The target is a PITH domain-containing protein from Saccharomycetales: MSCQHEHDHAPPPLPTNASQNLHSRIDTHRVTALNLANPTEELAHLFRNPADRNKLVPVTKSDADAQLIINIPFTNSSVKLFSIIIRSNGSDYCPRHIKLYKNDKQIDFDTNKKPLYTLEHPRVGVMYNDEEDMPESVDDEDSFVEHFLPRHKFSGVQQLTLLIEDAYGDEDETWLHYIELRGEATDLSKDPVITIYESAANPADHKKVENELKNTMGI

The starting design is a 65-residue minibinder: GETKYYVYSNGDEYYYLYVFNPDGTAYRLRFNAGFVPEPYYEEFPTVEEAIRRIRELIREGRERQ

Predicted starting complex, target first:
Amino acid sequence: MSCQHEHDHAPPPLPTNASQNLHSRIDTHRVTALNLANPTEELAHLFRNPADRNKLVPVTKSDADAQLIINIPFTNSSVKLFSIIIRSNGSDYCPRHIKLYKNDKQIDFDTNKKPLYTLEHPRVGVMYNDEEDMPESVDDEDSFVEHFLPRHKFSGVQQLTLLIEDAYGDEDETWLHYIELRGEATDLSKDPVITIYESAANPADHKKVENELKNTMGI
Amino acid sequence: GETKYYVYSNGDEYYYLYVFNPDGTAYRLRFNAGFVPEPYYEEFPTVEEAIRRIRELIREGRERQ
Repeated sequence: MSCQHEHDHAPPPLPTNASQNLHSRIDTHRVTALNLANPTEELAHLFRNPADRNKLVPVTKSDADAQLIINIPFTNSSVKLFSIIIRSNGSDYCPRHIKLYKNDKQIDFDTNKKPLYTLEHPRVGVMYNDEEDMPESVDDEDSFVEHFLPRHKFSGVQQLTLLIEDAYGDEDETWLHYIELRGEATDLSKDPVITIYESAANPADHKKVENELKNTMGI
Repeated sequence: GETKYYVYSNGDEYYYLYVFNPDGTAYRLRFNAGFVPEPYYEEFPTVEEAIRRIRELIREGRERQ
């Protein structure tokens, strides 16, 4: 029941896999947001363990309008991002245009800085528009969307900003359930090697001994 | 450029809808079929047609059980 002739060589994007999940590298307790309706501590649920990816509550909501900024720091890591998996609302609260910025914690809604990349999220997701009617979890794989990123643009990422610009329901809320970042991580060095060049012009042995003591003490 | 929609399977438990937008962005949705009997690749002009096809393939696979 398949038709494969002229389409056998169509090139899908380079795939990712679950082992590339950066969950352990996100500093979830330091995630921040602008225009968030939820208490800040609830943001950690957006980046929950993939074993709990089907949980729907609590839902992360924008406050005054559909715009939302989420600032995602990585724990002592520099990452190369491959993709972002988003589970959102699939109706009027579904995000549409999402601007991405890296390594800039000063992004706000008036920023003129060109985004590193812009996603257009499809109107796909969880079809519950009332938290009181929402089940605790739903196993529905077609409510998750994986956005492939240009890997060459997303290297050296220590912090990622998502700027949700609008939703499909215009001037409504934005509702998010789950975000997963996939990529590779490299641990950052905390203790740079300091090279000390001695002056040969001064015969003061006191300065040589003092400098060696500083280095030996590990400060 | 023109948005392209691909339904893909490699014979695993899933169908995938790949979307390639004119601005170079791309995403995919994964549909759990439970059964995918053979590799499959097909292009569609609209997302509605691609999703309708995925639903047909899932229904046909379930009827074979």

The site centres on a target strand running from Val145 to Phe148, flanked by a proline-rich loop around Pro13 and a helix carrying the acidic Glu141 and Asp142. The binder lays its third strand alongside the target's, with backbone hydrogen bonds from its Ala26 to Phe148 and from its Arg28 to Glu146. Every structure and binding effect here is predicted from computer models of the interface, not measured.

## Round 1: E38D

The binder's Glu38 sits in a loop, with no steady hold on the target. What does shortening it with E38D do to predicted affinity? It lowers it sharply. The variant cannot be placed reliably on the target, and the contacts do not explain why so small a change costs so much.

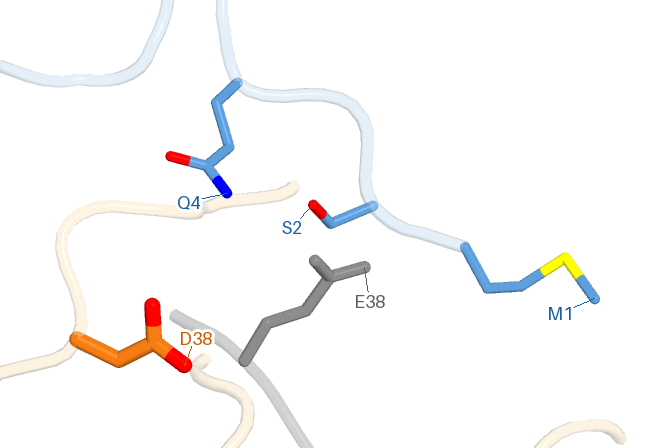
E38D is overlaid on the earlier pose near target Met1, Ser2 and Gln4, with the old side chain gray, the new one orange and target residues blue. Throughout, dashed lines are the polar contacts of just the one model drawn; the text follows the consensus of the predictions, so the two can differ.

## Round 2: A26Q/P39A/Y40R

The binder's Ala26 pairs with target Phe148, while Pro39 and Tyr40 make no lasting contact. Does A26Q/P39A/Y40R weaken the modelled interaction? Yes, greatly, and the binding position becomes uncertain. Glutamine might disturb the strand pairing, but any of the three mutations could be responsible.

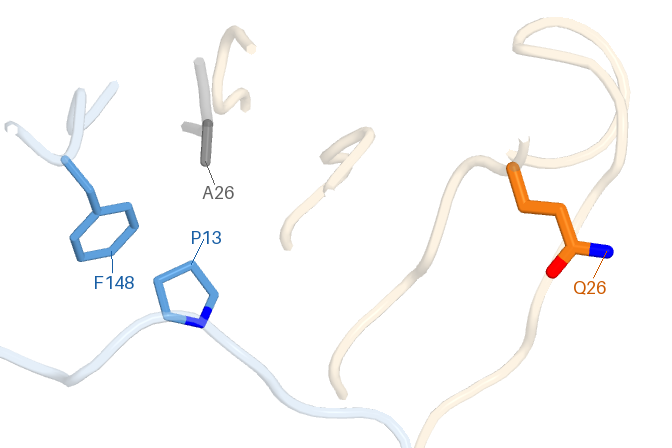
A26Q is overlaid on the earlier pose beside target Pro13 and Phe148.

## Round 3: A26S/R53V/L57F

Here the strand-pairing Ala26 changes along with Arg53 and Leu57, binder helix residues with no steady target contact. Is A26S/R53V/L57F predicted to bind worse than the current lead? Yes, far worse, with no dependable pose. Serine adds only a hydroxyl, so crowding is a weak explanation; its polarity or the helix mutations may matter instead.

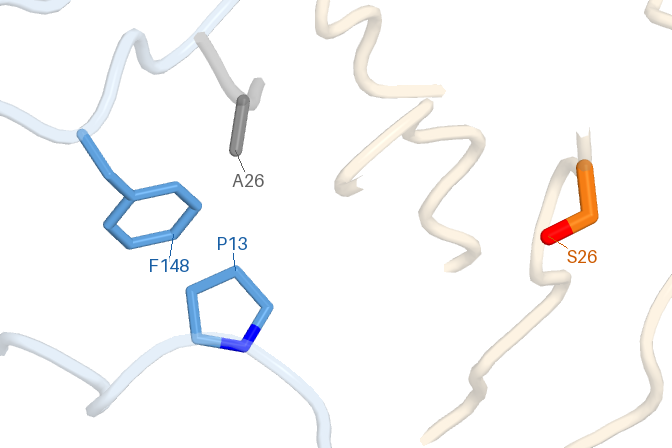
A26S is overlaid on the earlier pose next to target Pro13 and Phe148.

## Round 4: F31R/E43Y/E60V

The binder's Phe31 rests against target Asp142, its Glu43 grazes target His7, and its Glu60 has no steady partner. What does F31R/E43Y/E60V do to computed affinity? It drops steeply, and no clear pose emerges. Arginine beside an aspartate looks attractive, but losing the aromatic ring, or either other mutation, may outweigh any charge pairing.

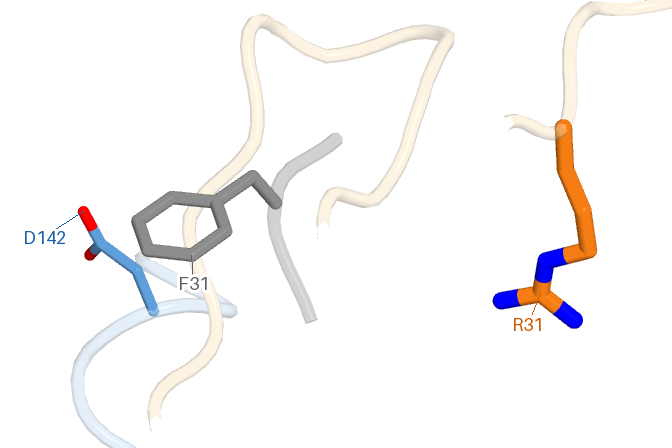
F31R is overlaid on the earlier pose by target Asp142.

## Round 5: Y40R

Tyr40, on the binder's fourth strand, has no regular target contact. Does Y40R alone weaken the predicted interaction? Yes, severely, leaving the pose unresolved. This mutation could by itself account for round 2. The contacts offer no reason, though the ring may support the binder's own fold.

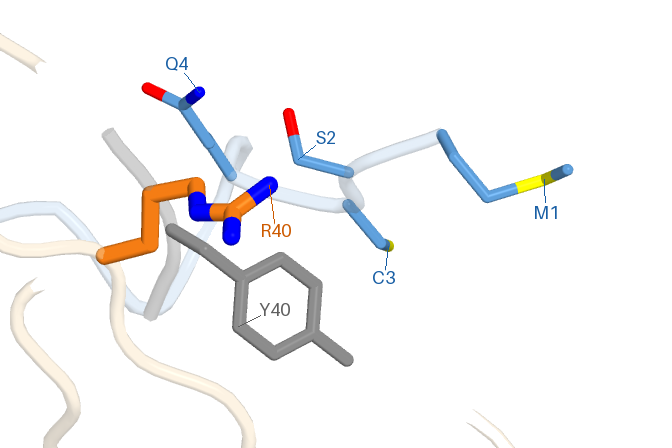
Y40R is overlaid on the earlier pose near target residues Met1 to Gln4.

## Round 6: F20I/L29W/R64E

The binder's Phe20 lies on target Pro13, its Leu29 meets target Val124 and Val145, and its Arg64 has no steady contact. Is F20I/L29W/R64E worse than the current lead in the model? Yes, worse, and its placement is uncertain. Tryptophan may be too bulky beside the valines, although it is not tested alone.

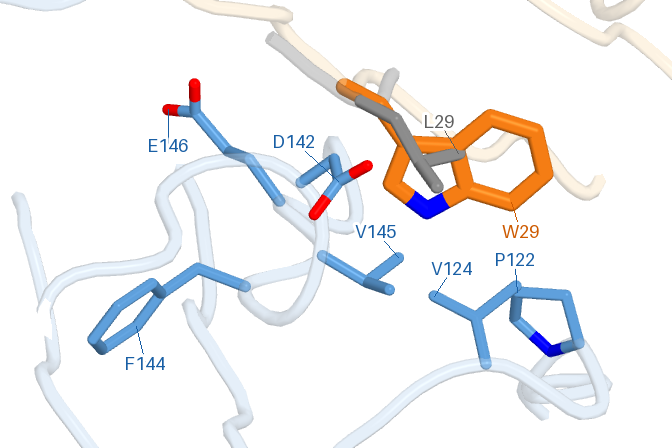
L29W is overlaid on the earlier pose among target Pro122, Val124, Asp142 and Val145.

## Round 7: R28Y

Besides its backbone bond, the binder's Arg28 forms a salt bridge with target Glu146 and leans on Phe148, though it lies near the like-charged Arg182. What does R28Y do to expected affinity? It lowers it greatly, and no trustworthy pose remains. Tyrosine cannot form the salt bridge, which probably matters more than relieving the repulsion.

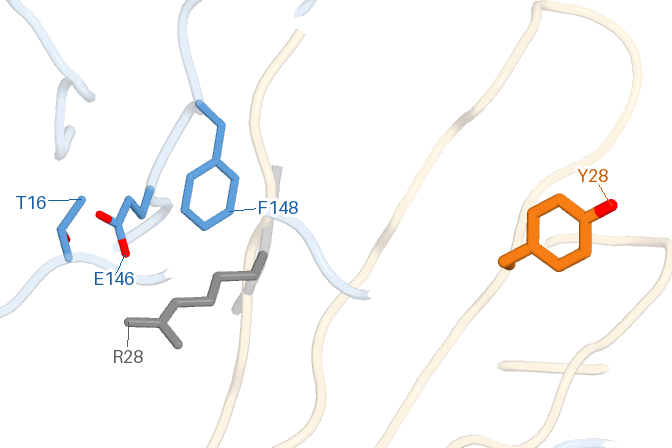
R28Y is overlaid on the earlier pose with target Thr16, Glu146 and Phe148.

## Round 8: R64I

Arg64, near the end of the binder's helix, has no stable contact with the target. Does R64I weaken the modelled interaction? No, it tightens considerably, and this variant becomes the current lead. Ile64 makes no steady contact either, but the pose shifts and the binder's Asn32 now meets target Glu141. The benefit seems indirect, and the contacts do not reveal its cause.

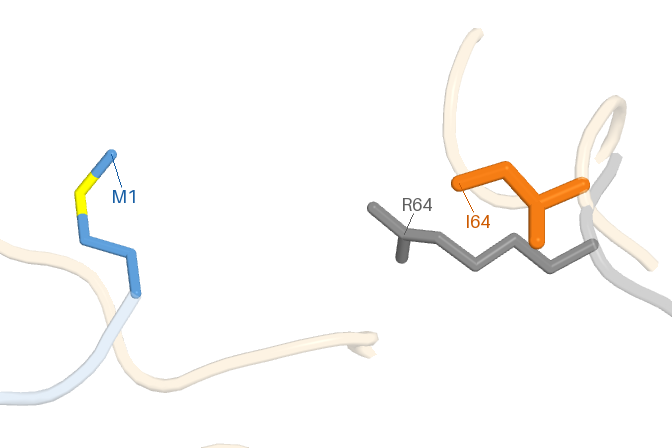
R64I is shown with target Met1.

## Round 9: N32S/V36P/V47E

The binder's Asn32 rests on target Glu141, while Val36 in a loop and Val47 in the helix lack steady contacts. Is N32S/V36P/V47E a worse predicted binder than the current lead? No, it is better, and all three mutations carry forward. The pose shifts again, Ser32 only brushes Glu141, and the other two remain unengaged. Proline might stiffen the loop, but no single mutation can be credited.

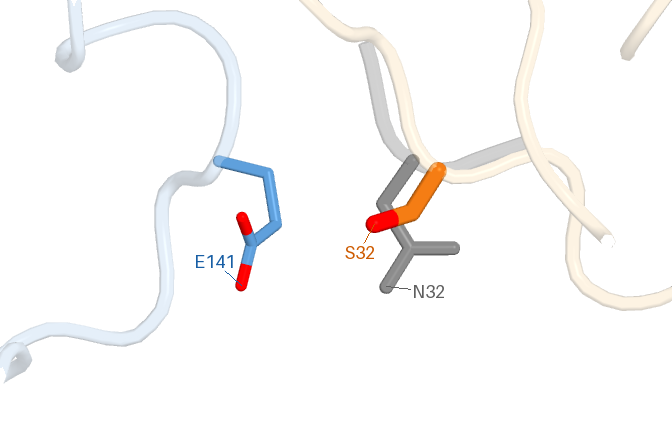
N32S is shown beside target Glu141.

## Round 10: Y41L

Tyr41, on the binder's fourth strand, now touches target Ala10 and Pro11. What does Y41L do to computed affinity? It raises it, giving a new lead. Leu41 has no steady contact, but the binder shifts so that its Phe20 reaches target Pro12 and its Arg28 hydrogen-bonds to the backbone of target Thr16. Removing the ring may let the proline-rich loop settle more favorably.

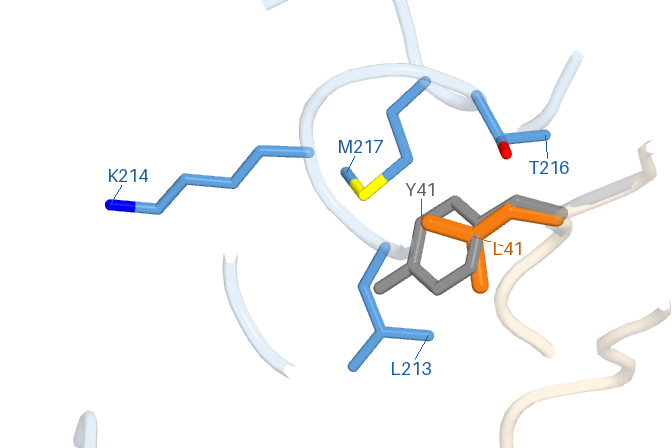
Y41L is shown with target Leu213, Lys214, Thr216 and Met217, the old binder overlaid on the new pose.

## Round 11: A26K/L41D/E43D

The binder's Ala26 still pairs with target Phe148, whereas Leu41 and Glu43 have no lasting partners. Does A26K/L41D/E43D weaken the predicted interaction? Yes, drastically, and the complex has no reliable arrangement. Lysine puts charge beside a nonpolar patch and aspartate generally suits strands poorly, so there are several suspects.

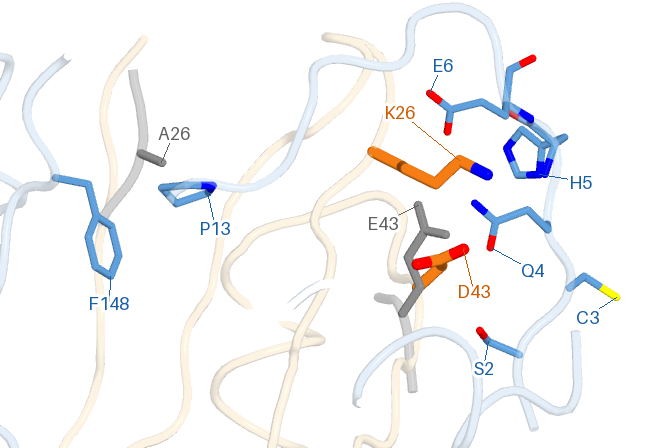
A26K and E43D are overlaid on the earlier pose with target Ser2 to Glu6, Pro13 and Phe148.

## Round 12: Y18H

Tyr18, on the binder's second strand, sits against target Phe148. Is Y18H expected to bind worse than the current lead? Yes, worse. His18 still touches Phe148 and the binder's Arg30 gains contact with target Glu141, but its Leu29 loses target Val124. A smaller, more polar ring probably covers this hydrophobic surface less well.

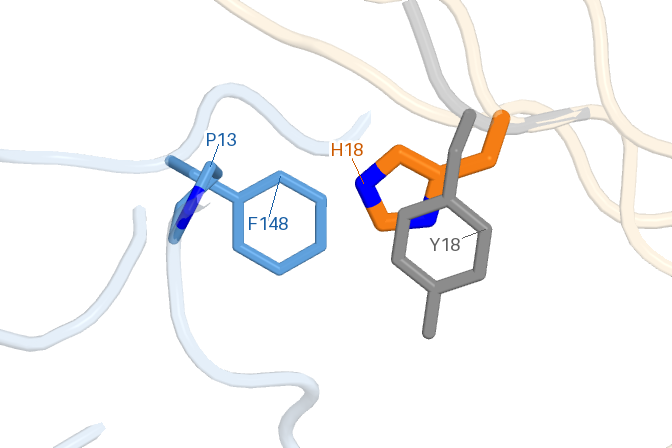
Y18H is shown with target Pro13 and Phe148.

## Round 13: Y8K/F20L/L29R

The binder's Tyr8 has no steady contact, its Phe20 covers target Pro12 and Pro13, and its Leu29 lies against target Val124 and Val145. What does Y8K/F20L/L29R do to modelled affinity? It raises it, and the trio joins the lead. Lys8 stays unengaged, Leu20 keeps both prolines, and the binder's Tyr18 gains Pro13. Arg29 retains Val124 and hydrogen-bonds to the backbone of target Asp142. Its greasy stem and polar tip plausibly suit this boundary, though the three mutations share the credit.

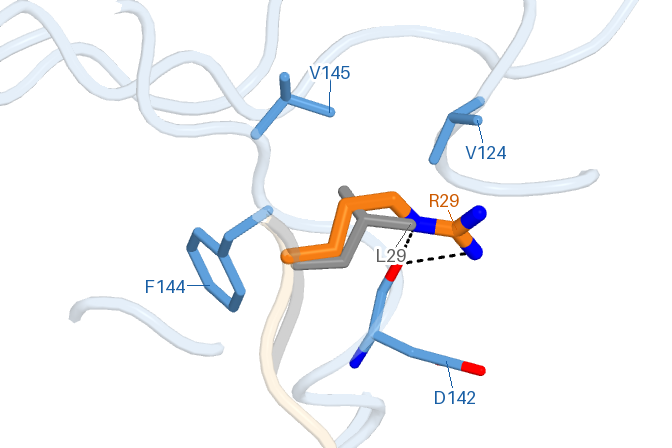
L29R is shown among target Val124, Asp142, Phe144 and Val145.

## Round 14: D23N/T25S/A26Q

The binder's Asp23 has no steady partner, its Thr25 touches target Tyr117, and its Ala26 bonds to target Phe148. Does D23N/T25S/A26Q weaken the computed interaction? Yes, substantially. Asn23 remains free, Ser25 keeps Tyr117, and Gln26 preserves the backbone bond while reaching target Pro13. However, the binder's Arg28 loses its hydrogen bond to target Thr16. Glutamine may nudge that loop aside, although the other mutations could contribute.

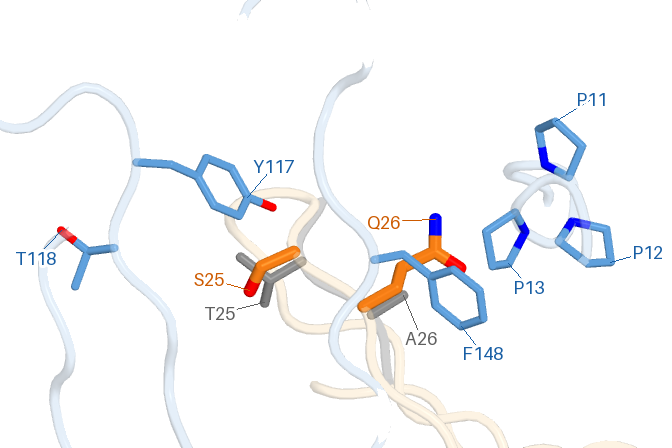
A26Q and T25S are shown with target Pro11 to Pro13, Tyr117, Thr118 and Phe148.

## Round 15: A26F

Now Ala26, the binder's backbone partner for target Phe148, changes alone. Is A26F worse than the current lead at predicted binding? Yes, much worse, with no convincing pose. Every variant replacing this alanine has lost, and this one isolates the position. The space by target Pro13 and Phe148 seems to favor a side chain both small and nonpolar.

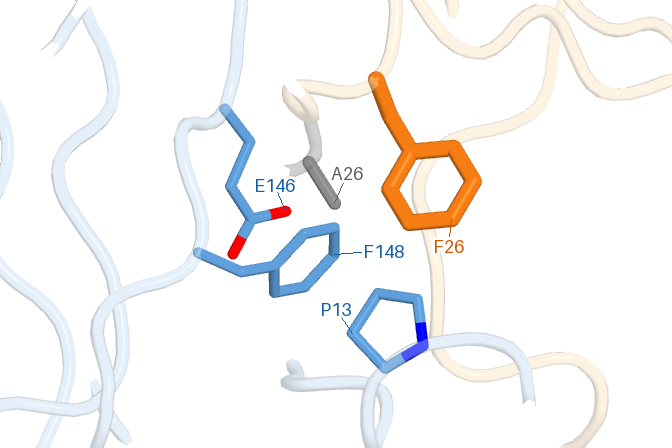
A26F is overlaid on the earlier pose near target Pro13, Glu146 and Phe148.

## Round 16: S32R

The binder's Ser32 just skims target Glu141. What does S32R do to expected affinity? Nothing meaningful, so the lead keeps serine. Arg32 does form salt bridges with target Asp139 and Glu141. Such pairs may only repay the cost of shedding water and immobilizing a long side chain.

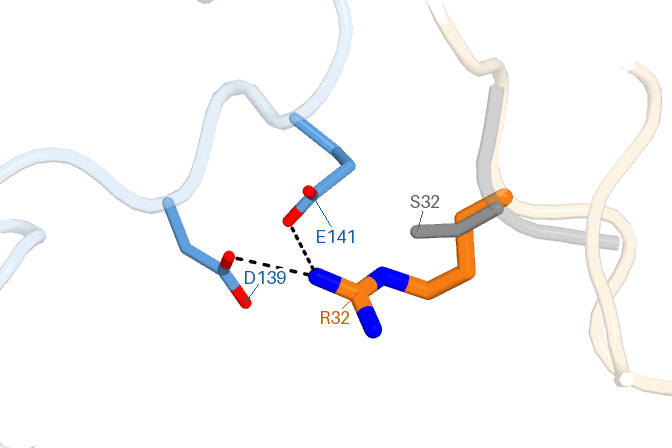
S32R is shown with target Asp139 and Glu141.

## Round 17: R29F

The binder's Arg29 touches target Val124 and bonds to the backbone of target Asp142. Does R29F weaken the modelled interaction? Yes, greatly. Phe29 rests on Asp142 but loses both the hydrogen bond and Val124. Together with the tryptophan variant, this suggests that rigid rings fit poorly where leucine and arginine are accommodated.

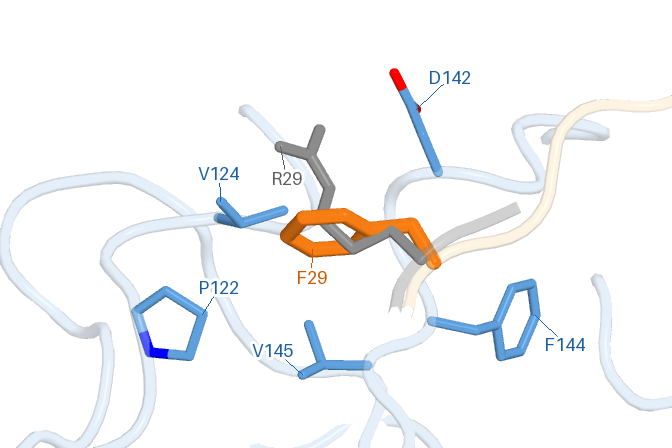
R29F is shown among target Pro122, Val124, Asp142, Phe144 and Val145.

## Round 18: Y18K/P22V/R30N

The binder's Tyr18 covers target Pro13 and Phe148, and its Pro22 has no steady contact. Its Arg30, though near target Arg53, makes a salt bridge with Glu141 and a backbone bond with Asp142. Is Y18K/P22V/R30N predicted to bind worse than the current lead? Yes, far worse, and its pose is undetermined. Losing the ring and the salt bridge are both plausible causes, and the loop may miss its proline.

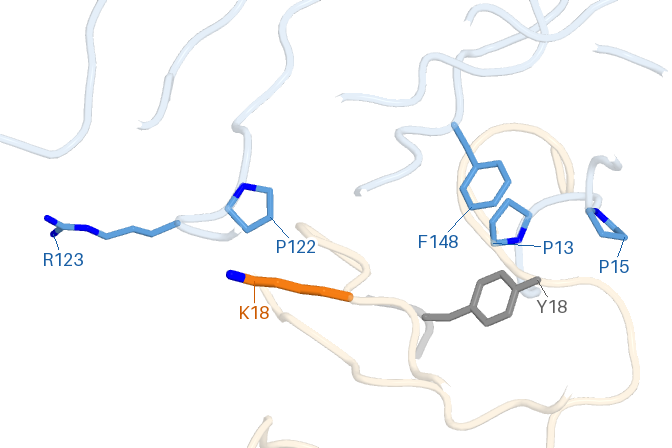
Y18K is overlaid on the earlier pose with target Pro13, Pro15, Pro122, Arg123 and Phe148.

## What the target wants

The best design comes from round 13 and carries Y8K/F20L/L29R/N32S/V36P/Y41L/V47E/R64I. Its interface is confidently modelled, and its predicted binding is far better than the starting design's: GETKYYVKSNGDEYYYLYVLNPDGTAYRRRFSAGFPPEPYLEEFPTEEEAIRRIRELIREGREIQ

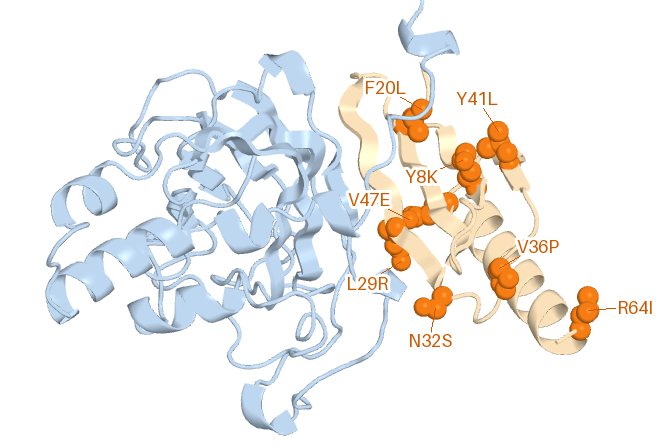
The final complex shows the target in pale blue, the binder in pale orange and side chains that differ from the start as orange spheres.

The predictions favor a binder whose third strand pairs with target Glu146 and Phe148, with alanine at position 26 and arginine at 28 to reach Glu146 and Thr16. Binder Arg29 links target Val124 to Asp142, while Arg30, never changed alone, engages Glu141. Around these, the models favor tyrosine at 18 over target Pro13 and Phe148, and accept leucine at 20 on the prolines. The binder's Tyr27 lies against target Pro122, Val145 and His147, with binder Thr25 on Tyr117, Phe31 on Asp142 and Tyr14 on Glu141, though none is tested individually.

The predictions discourage replacing the binder's Ala26, putting aromatic rings at 28 or 29, or trading Tyr18 for a more polar residue, and extra salt bridges from position 32 bring no clear gain. Positions without steady target contacts matter too: the models favor leucine at 41 and isoleucine at 64, and keeping Glu38 and Tyr40.